The target is a STAS/SEC14 domain-containing protein from Myxococcota.

Target sequence (possibly a single domain of the protein): MTRHSGGPDPNQQVCFALVEAVDTSQRPLVRITLEPTPTLESFDQIFAEVELELARRESICVLADAEQTTRIDLAHVKRFAEFGETNHKMLEAYVRALAFVVPSAMVRGALKVAFQLKPPPHPFSVCKTRDEAEAYLQPFISILA

Starting minibinder sequence: MRERLRELARRLLAEADNVSPEFLEEIFEVIEEVYEDPEDIAELQREGLEYMANPDSDPEALRERGVAHARKILRKLDEDEAEQ

A model of the two together, with the target as the first chain:
């Protein structure tokens, strides 16, 4: 196993648009964009990035944008619940609010099952539109700004 | 809205072995339009979520889950009418 040298990865430009699911450029707002049919691997990559953000120990609000998402399996629901269980204390300490953008009723149904099993330790809203989700988060963001 | 949900449930019963994601999406959405109680909504959507969770399962099992989903919806609608 070789030590990372810190040099630029020549493939970063080619893969740039394909891997950027977690956008932290607008802190304290963190935006997560879900694909139409996420894989468990893409979920785990997102969760790892959120864990890195939580490790900063600074309060955030999260917008989880599933506008394009048409399918979430029970395996995804279980993995999301496991993430919430593993990171319960960090989420409670540093996530002020979470809003989902979920126009799909099936995806909303899956999220509701996950939240019945493991309620988030912070305020949250499952919204049909991005405007609703942003309106929900705005008071929380304003307090942090 | 109840009549629309009943028609969707009858179609699901007839076509349980050939259900598209778009069709399930419509059923889930109409359930949310007909019912307000979160427990009623979750109960009526449960079989559809299990259908989605295991798309590679045995075709007879998928059909049985679809039929069970449709019958649960129709039963709930019938119960609602009896209480009015």

All structures and binding outcomes described here are computational predictions, and none has been measured.

## Design 1: position 28

Replacing phenylalanine 28 with glutamine is expected to reduce affinity relative to the starting design, the first incumbent. Phe28, on binder helix 2, rests against the target's Ala105 and Met106. The glutamine variant cannot be placed on the target with confidence, so its contacts are unknown. A polar amide is probably a poor substitute for an aromatic ring against these nonpolar side chains.

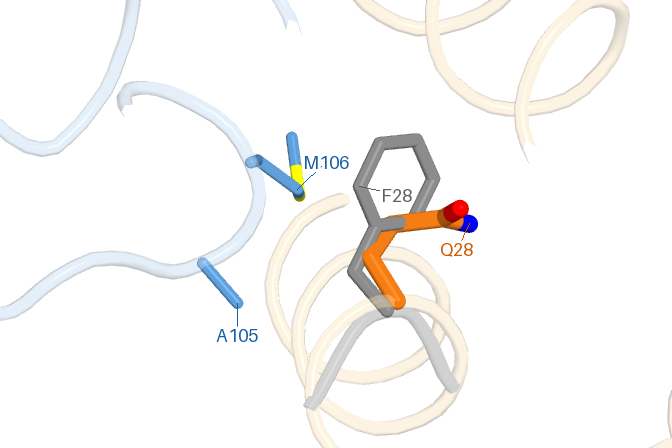
Phenylalanine 28 (gray) to glutamine (orange), with the variant overlaid on the earlier pose beside target Ala105 and Met106 (blue). Throughout, dashed lines are the polar contacts of just the one model drawn; the text follows the consensus of the predictions, so the two can differ.

## Design 2: position 52

Changing methionine 52 to asparagine leaves predicted binding about the same. Met52, on binder helix 3, lies against the target's Met106, whereas the shorter asparagine only grazes Met106 and Arg71. The binder's Glu25 also trades a nonpolar contact with target Ala105 for one with Met106. The methionine's packing appears to contribute little, and the incumbent is kept.

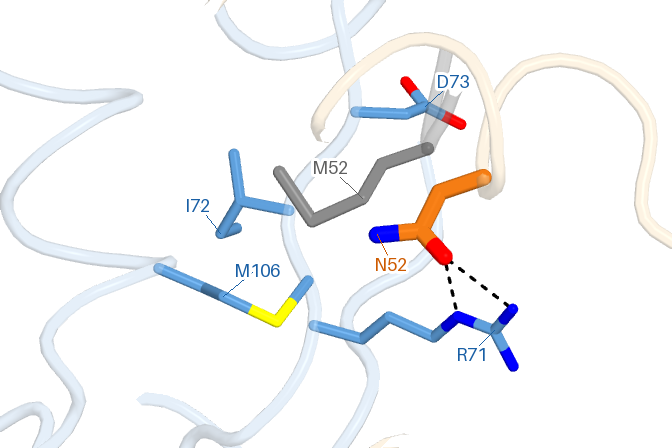
Methionine 52 to asparagine, shown with target Arg71, Ile72, Asp73 and Met106.

## Design 3: position 53

With alanine 53 changed to valine, predicted binding is weaker. Ala53, on binder helix 3, touches the target's Leu74, and the variant yields no reliable model of the complex. Although valine is more hydrophobic, its branched side chain may not fit here, and it is also less suited to a helix than alanine. Ala53 stays.

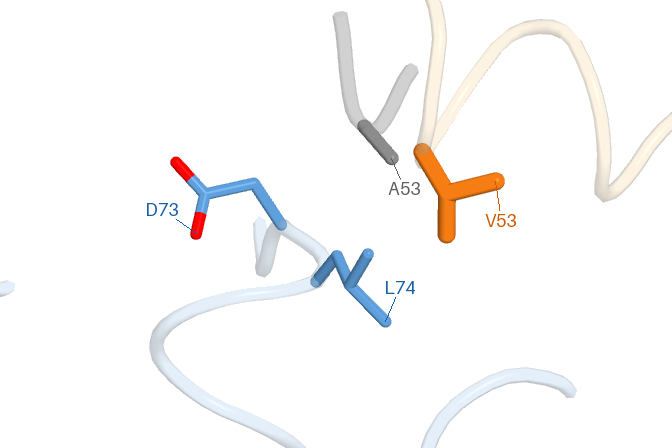
Alanine 53 to valine, shown with target Asp73 and Leu74.

## Design 4: position 39

The replacement of glutamate 39 by alanine is expected to enhance affinity. Glu39, on binder helix 3, has no persistent contact with the target, and the alanine only brushes the target's Gln116. The new contacts lie farther along the helix, where the binder's Ala42 meets target Val113 and Gln116, and its Gln45 meets target Gly109. Removing the charged side chain may let this helix settle more closely against the target. This design becomes the incumbent.

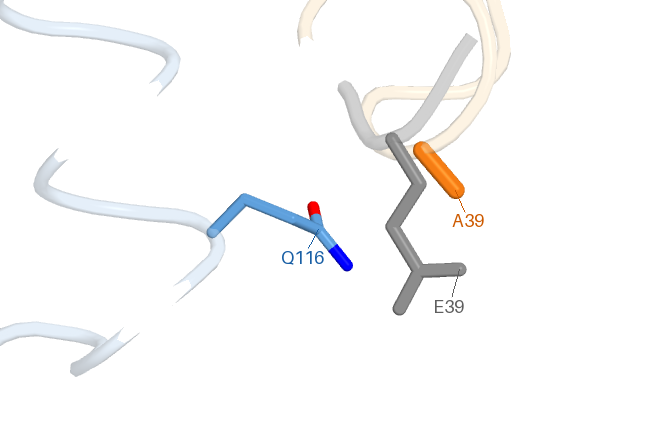
Glutamate 39 to alanine near target Gln116, with the old binder overlaid on the new pose.

## Design 5: position 49

Changing leucine 49 to asparagine is computed to be strongly unfavorable. In the incumbent, Leu49 projects from binder helix 3 into a hydrophobic patch formed by the target's Leu74, Ala110 and Val113. No dependable binding pose emerges for the variant. Asparagine would probably cover less of the patch and bury an amide among side chains that cannot hydrogen bond to it.

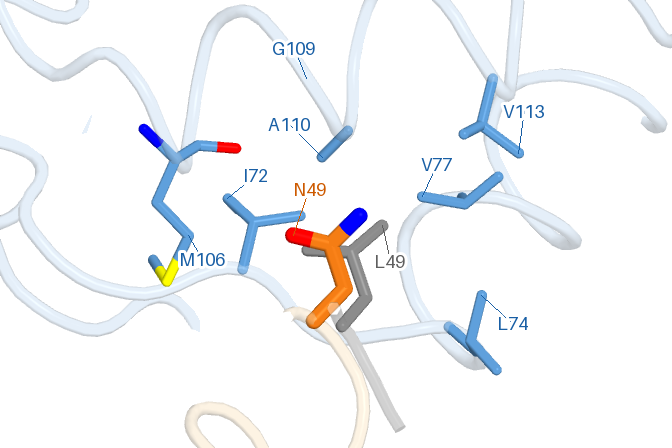
Leucine 49 to asparagine, overlaid on the earlier pose among target residues including Leu74, Ala110 and Val113.

## Design 6: position 42

Predicted binding is weaker when alanine 42 becomes threonine. On binder helix 3, the threonine contacts the target's Val113 and Gln116, as the alanine does. Elsewhere, however, the binder's Gln45 loses contact with target Gly109, and its Glu29 loses salt bridges to target Arg108 and Lys128. These changes suggest that the larger side chain shifts the binder at a point of close approach. The incumbent retains alanine.

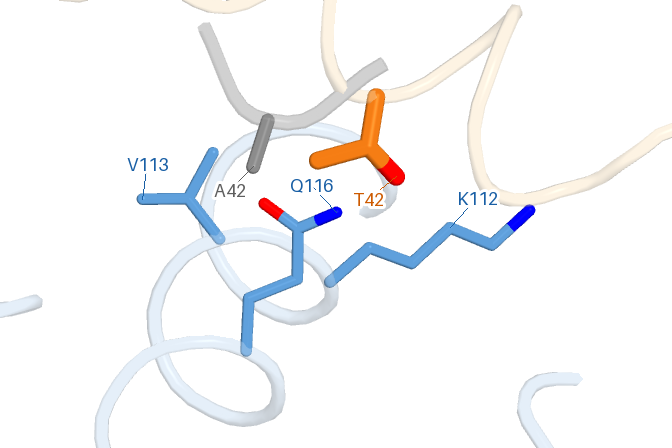
Alanine 42 to threonine, shown with target Lys112, Val113 and Gln116.

## Design 7: position 45

Replacing glutamine 45 with serine is expected to enhance affinity greatly. Both residues contact the target's Gly109 from binder helix 3, but with serine present, the binder's Ile41 and Ala42 also reach target Lys112. Glycine has no side chain, so a small residue opposite it plausibly lets the two helices draw together. The predicted gain comes despite the loss of the salt bridges from binder Glu29 to target Arg108 and Lys128, which therefore seem dispensable. This design, carrying Ala39 and Ser45, is the new incumbent.

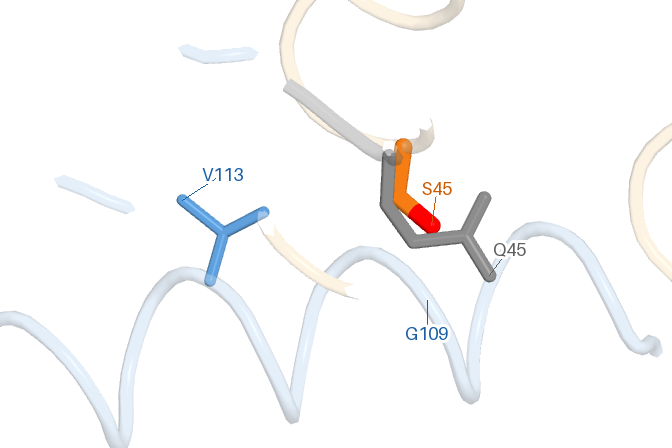
Glutamine 45 to serine, shown with target Gly109 and Val113.

## Design 8: position 42

With alanine 42 changed to glutamate, predicted binding is much weaker. Ala42 now contacts the target's Lys112, Val113 and Gln116. Glutamate keeps Val113 and Gln116 but loses Lys112, forming no salt bridge despite the opposite charge. The binder's Arg46 parts from target Leu74 and its Leu49 from target Met106, while binder Glu25 shifts its packing from Ala105 to Met106. As with threonine, added bulk seems to disturb the seating of the helix.

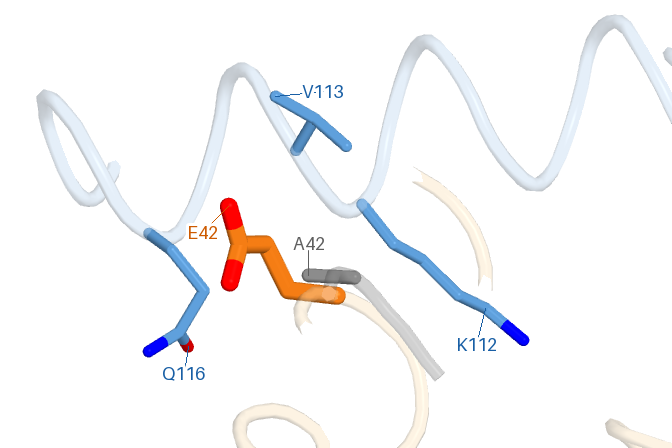
Alanine 42 to glutamate, shown with target Lys112, Val113 and Gln116.

## Design 9: position 28

The change from phenylalanine 28 to methionine is computed to be unfavorable. Methionine preserves the contacts with the target's Ala105 and Met106, although the binder's nearby Glu25 no longer lies against Ala105. Taken with the glutamine result, this suggests that hydrophobicity alone is not enough. The broad, rigid ring may cover this surface better than either flexible side chain, and Phe28 is retained.

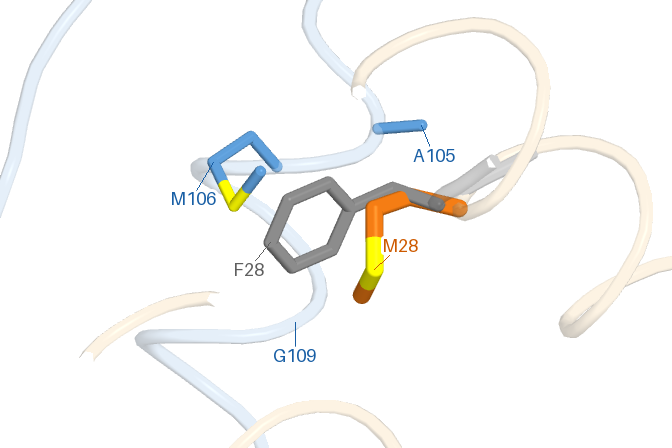
Phenylalanine 28 to methionine, shown with target Ala105, Met106 and Gly109.

## Design 10: position 25

Replacing glutamate 25 with phenylalanine is expected to reduce affinity sharply. Glu25, on binder helix 2, hydrogen bonds to the target's loop residue Ser104 and to the backbone of Ala105, and it lies against both. The variant's position on the target is uncertain. Backbone NH groups at the start of a helix, where Ala105 sits, are good partners for a carboxylate, and a phenyl ring would likely leave these donors unsatisfied.

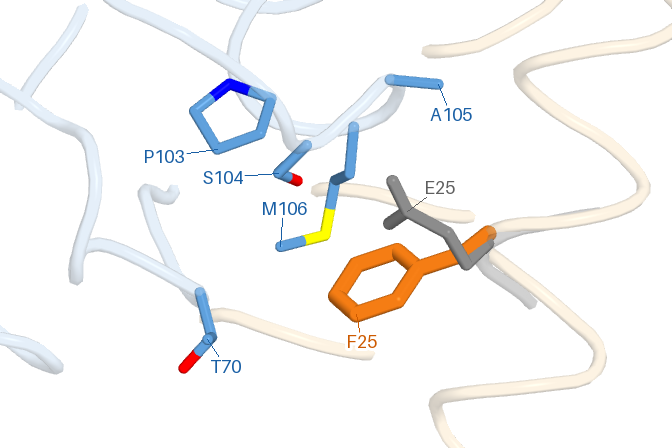
Glutamate 25 to phenylalanine, overlaid on the earlier pose near target Pro103, Ser104, Ala105 and Met106.

## Design 11: position 45

When serine 45 becomes lysine, predicted binding is far weaker. Ser45 sits against the target's Gly109, and the lysine variant gives no trustworthy pose. A long side chain probably obstructs the close approach of the helices, consistent with the preference for serine over glutamine. Its positive charge may also be unwelcome near the target's Arg108 and Lys112.

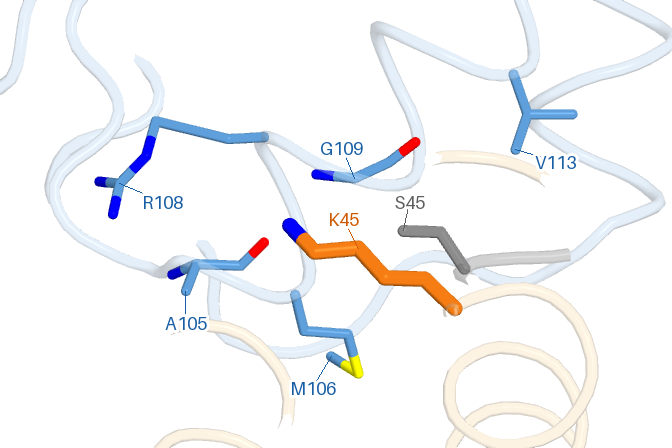
Serine 45 to lysine, overlaid on the earlier pose near target Arg108, Gly109 and Val113.

## Design 12: position 41

Changing isoleucine 41 to valine is computed to be roughly neutral. Either residue, on binder helix 3, contacts the target's Lys112. Valine is one carbon smaller but has the same branched, nonpolar character, which is apparently sufficient for this contact. The incumbent keeps isoleucine.

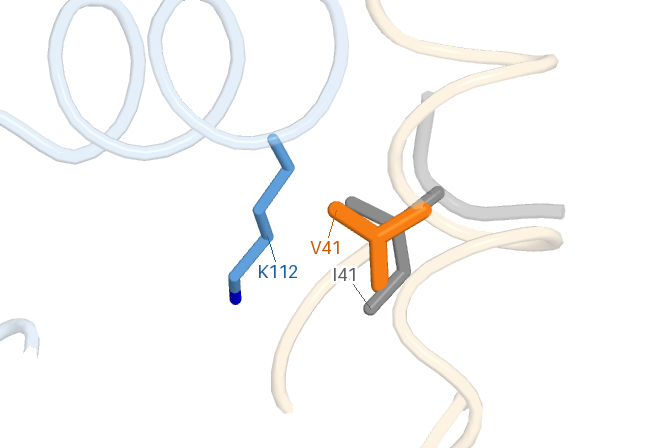
Isoleucine 41 to valine, shown with target Lys112.

## Design 13: position 49

The replacement of leucine 49 by valine is expected to reduce affinity. In the incumbent, Leu49 spans the target's Leu74, Met106 and Ala110, whereas valine reaches only Ala110. The binder's Ser45 also loses contact with target Gly109, and its Arg46 and Glu50 both lose target Leu74. Valine remains nonpolar, which may explain why it costs less than asparagine did, but it appears too short to fill the site.

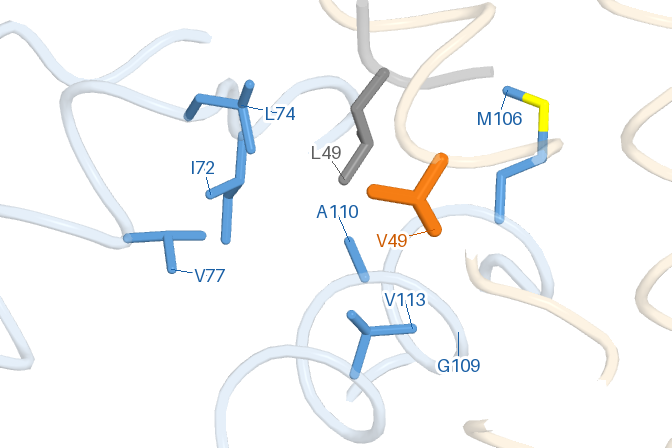
Leucine 49 to valine, shown among target residues including Leu74, Met106, Gly109 and Ala110.

## Design 14: position 25

Changing glutamate 25 to lysine is computed to be highly unfavorable. The incumbent's hydrogen bonds to target Ser104 and the Ala105 backbone come from this glutamate, and without it the complex again cannot be modelled with confidence. Lysine is polar, but its positively charged amine cannot accept hydrogen bonds. The phenylalanine and lysine results both point to a need for an acceptor, probably a negatively charged one.

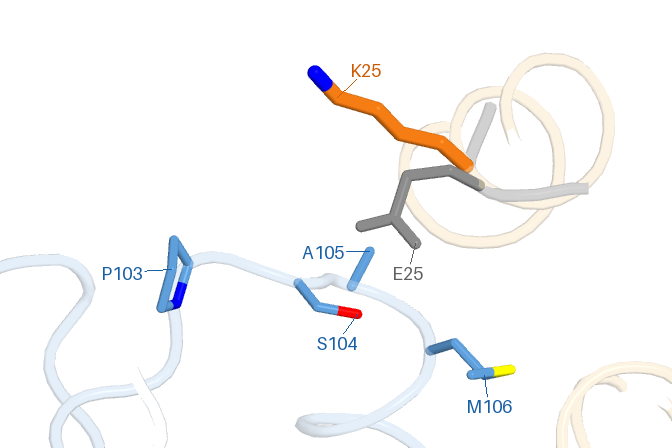
Glutamate 25 to lysine, overlaid on the earlier pose near target Pro103, Ser104, Ala105 and Met106.

## Design 15: position 42

Predicted binding is much weaker with alanine 42 changed to tryptophan. The alanine fits against the target's Lys112, Val113 and Gln116, while no convincing arrangement is found for the tryptophan variant. Polar, charged and aromatic replacements have now all fared worse than alanine. Each is larger, so limited space is the simplest explanation.

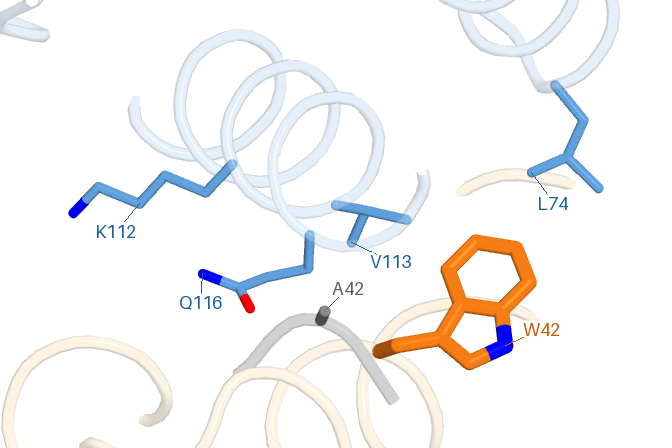
Alanine 42 to tryptophan, shown with target Leu74, Lys112, Val113 and Gln116.

## Design 16: position 69

Replacing histidine 69 with phenylalanine is expected to enhance affinity. The position lies on binder helix 4, and neither residue makes a lasting contact with the target. The only interface change is that the binder's Glu25 ceases to lie against target Ala105, so the contacts do not explain the result. Better packing within the binder is one untested possibility. This design becomes the incumbent, adding Phe69 to Ala39 and Ser45.

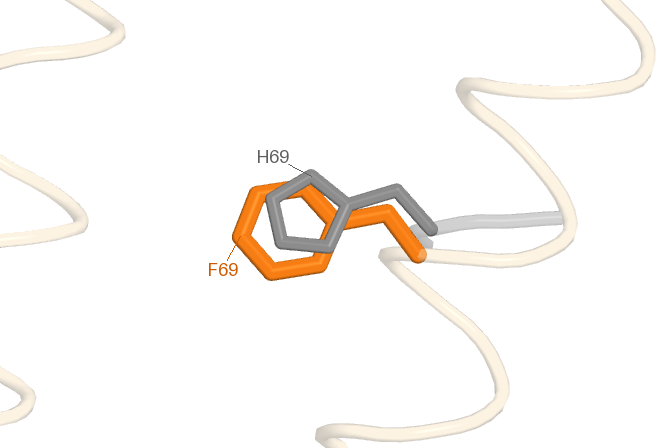
Histidine 69 to phenylalanine, with no target residue close enough to be drawn.

## Design 17: position 52

With methionine 52 changed to glutamine, predicted binding is essentially unchanged. Both residues contact the target's Met106 and make a backbone hydrogen bond to its loop residue Arg71. That bond evidently does not require methionine, and the earlier asparagine result also suggests that this position tolerates a polar side chain. The incumbent keeps Met52.

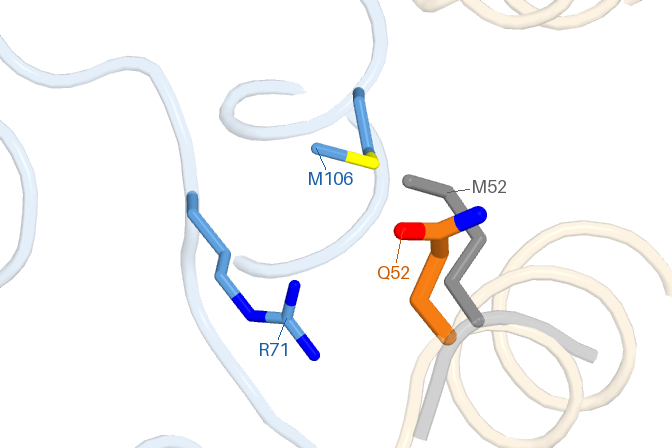
Methionine 52 to glutamine, shown with target Arg71 and Met106.

## Design 18: position 46

Changing arginine 46 to valine is expected to have little effect on affinity. Arg46, on binder helix 3, lies against the target's Leu74 and Val113, and valine retains only the Val113 contact. The arginine forms no salt bridge with the target, and neither its charge nor its reach to Leu74 appears essential. The replacement is not carried forward.

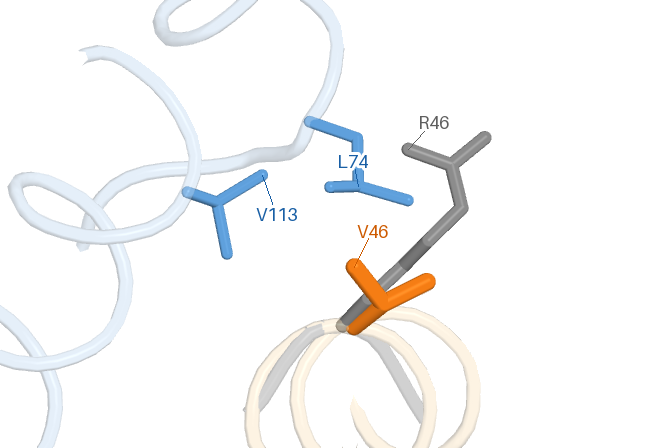
Arginine 46 to valine, shown with target Leu74 and Val113.

## Design 19: position 49

Predicted binding is far weaker when leucine 49 becomes glutamate. Of the leucine's contacts with target Leu74, Met106 and Ala110, glutamate keeps only Leu74. The binder's Glu50 loses its own contact with Leu74, while its Glu25 gains one with Met106. Placing a carboxylate in this nonpolar site is probably costly, in keeping with the asparagine result, and Leu49 stays.

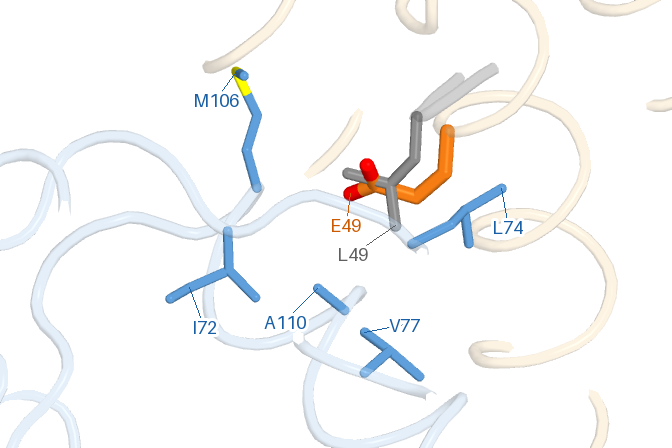
Leucine 49 to glutamate, shown with target Ile72, Leu74, Val77, Met106 and Ala110.

## The final design

The best design overall is design 16, which combines glutamate 39 to alanine, glutamine 45 to serine and histidine 69 to phenylalanine. Its predicted binding is much stronger than that of the starting design, and its interface is modelled with confidence.

Final sequence: MRERLRELARRLLAEADNVSPEFLEEIFEVIEEVYEDPADIAELSREGLEYMANPDSDPEALRERGVAFARKILRKLDEDEAEQ

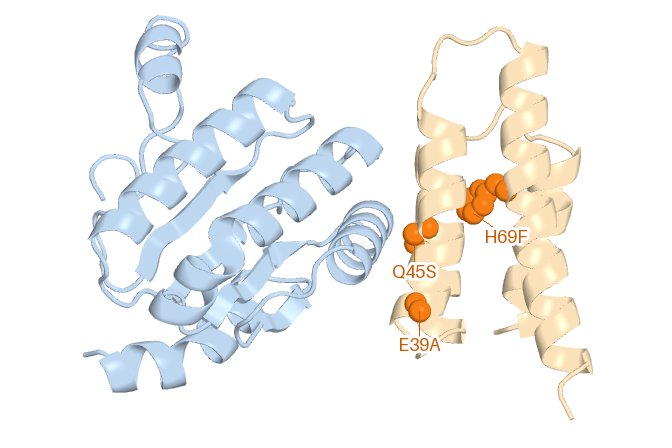
The final complex, with the target in pale blue, the binder in pale orange and the side chains that differ from the start as orange spheres.

## What the predictions favor

The predictions favor a binder that lays helices 2 and 3 against the target's helical stretch from Ala105 to Gln116 and the adjoining Leu74. On helix 2, they favor glutamate at position 25, hydrogen bonding to target Ser104 and the backbone of Ala105 and Met106, and phenylalanine at position 28, covering the latter two residues. The binder's Glu32 forms salt bridges with target Arg108 and Lys112, although no replacement tests their importance.

On helix 3, leucine is favored at position 49, where it fills the hydrophobic site among target Leu74, Met106 and Ala110. Small side chains are favored around it: alanine at 42 against target Lys112 and Val113, serine at 45 opposite target Gly109, and alanine at 53. Alanine at 39 and phenylalanine at 69 also improve predicted binding, apparently indirectly. Binder positions 41, 46 and 52 tolerate the replacements tried.

The changes to avoid, according to these predictions, are added bulk at binder positions 42, 45 and 53, a shorter, polar or charged residue at 49, removal of the ring at 28, and loss of the carboxylate at 25.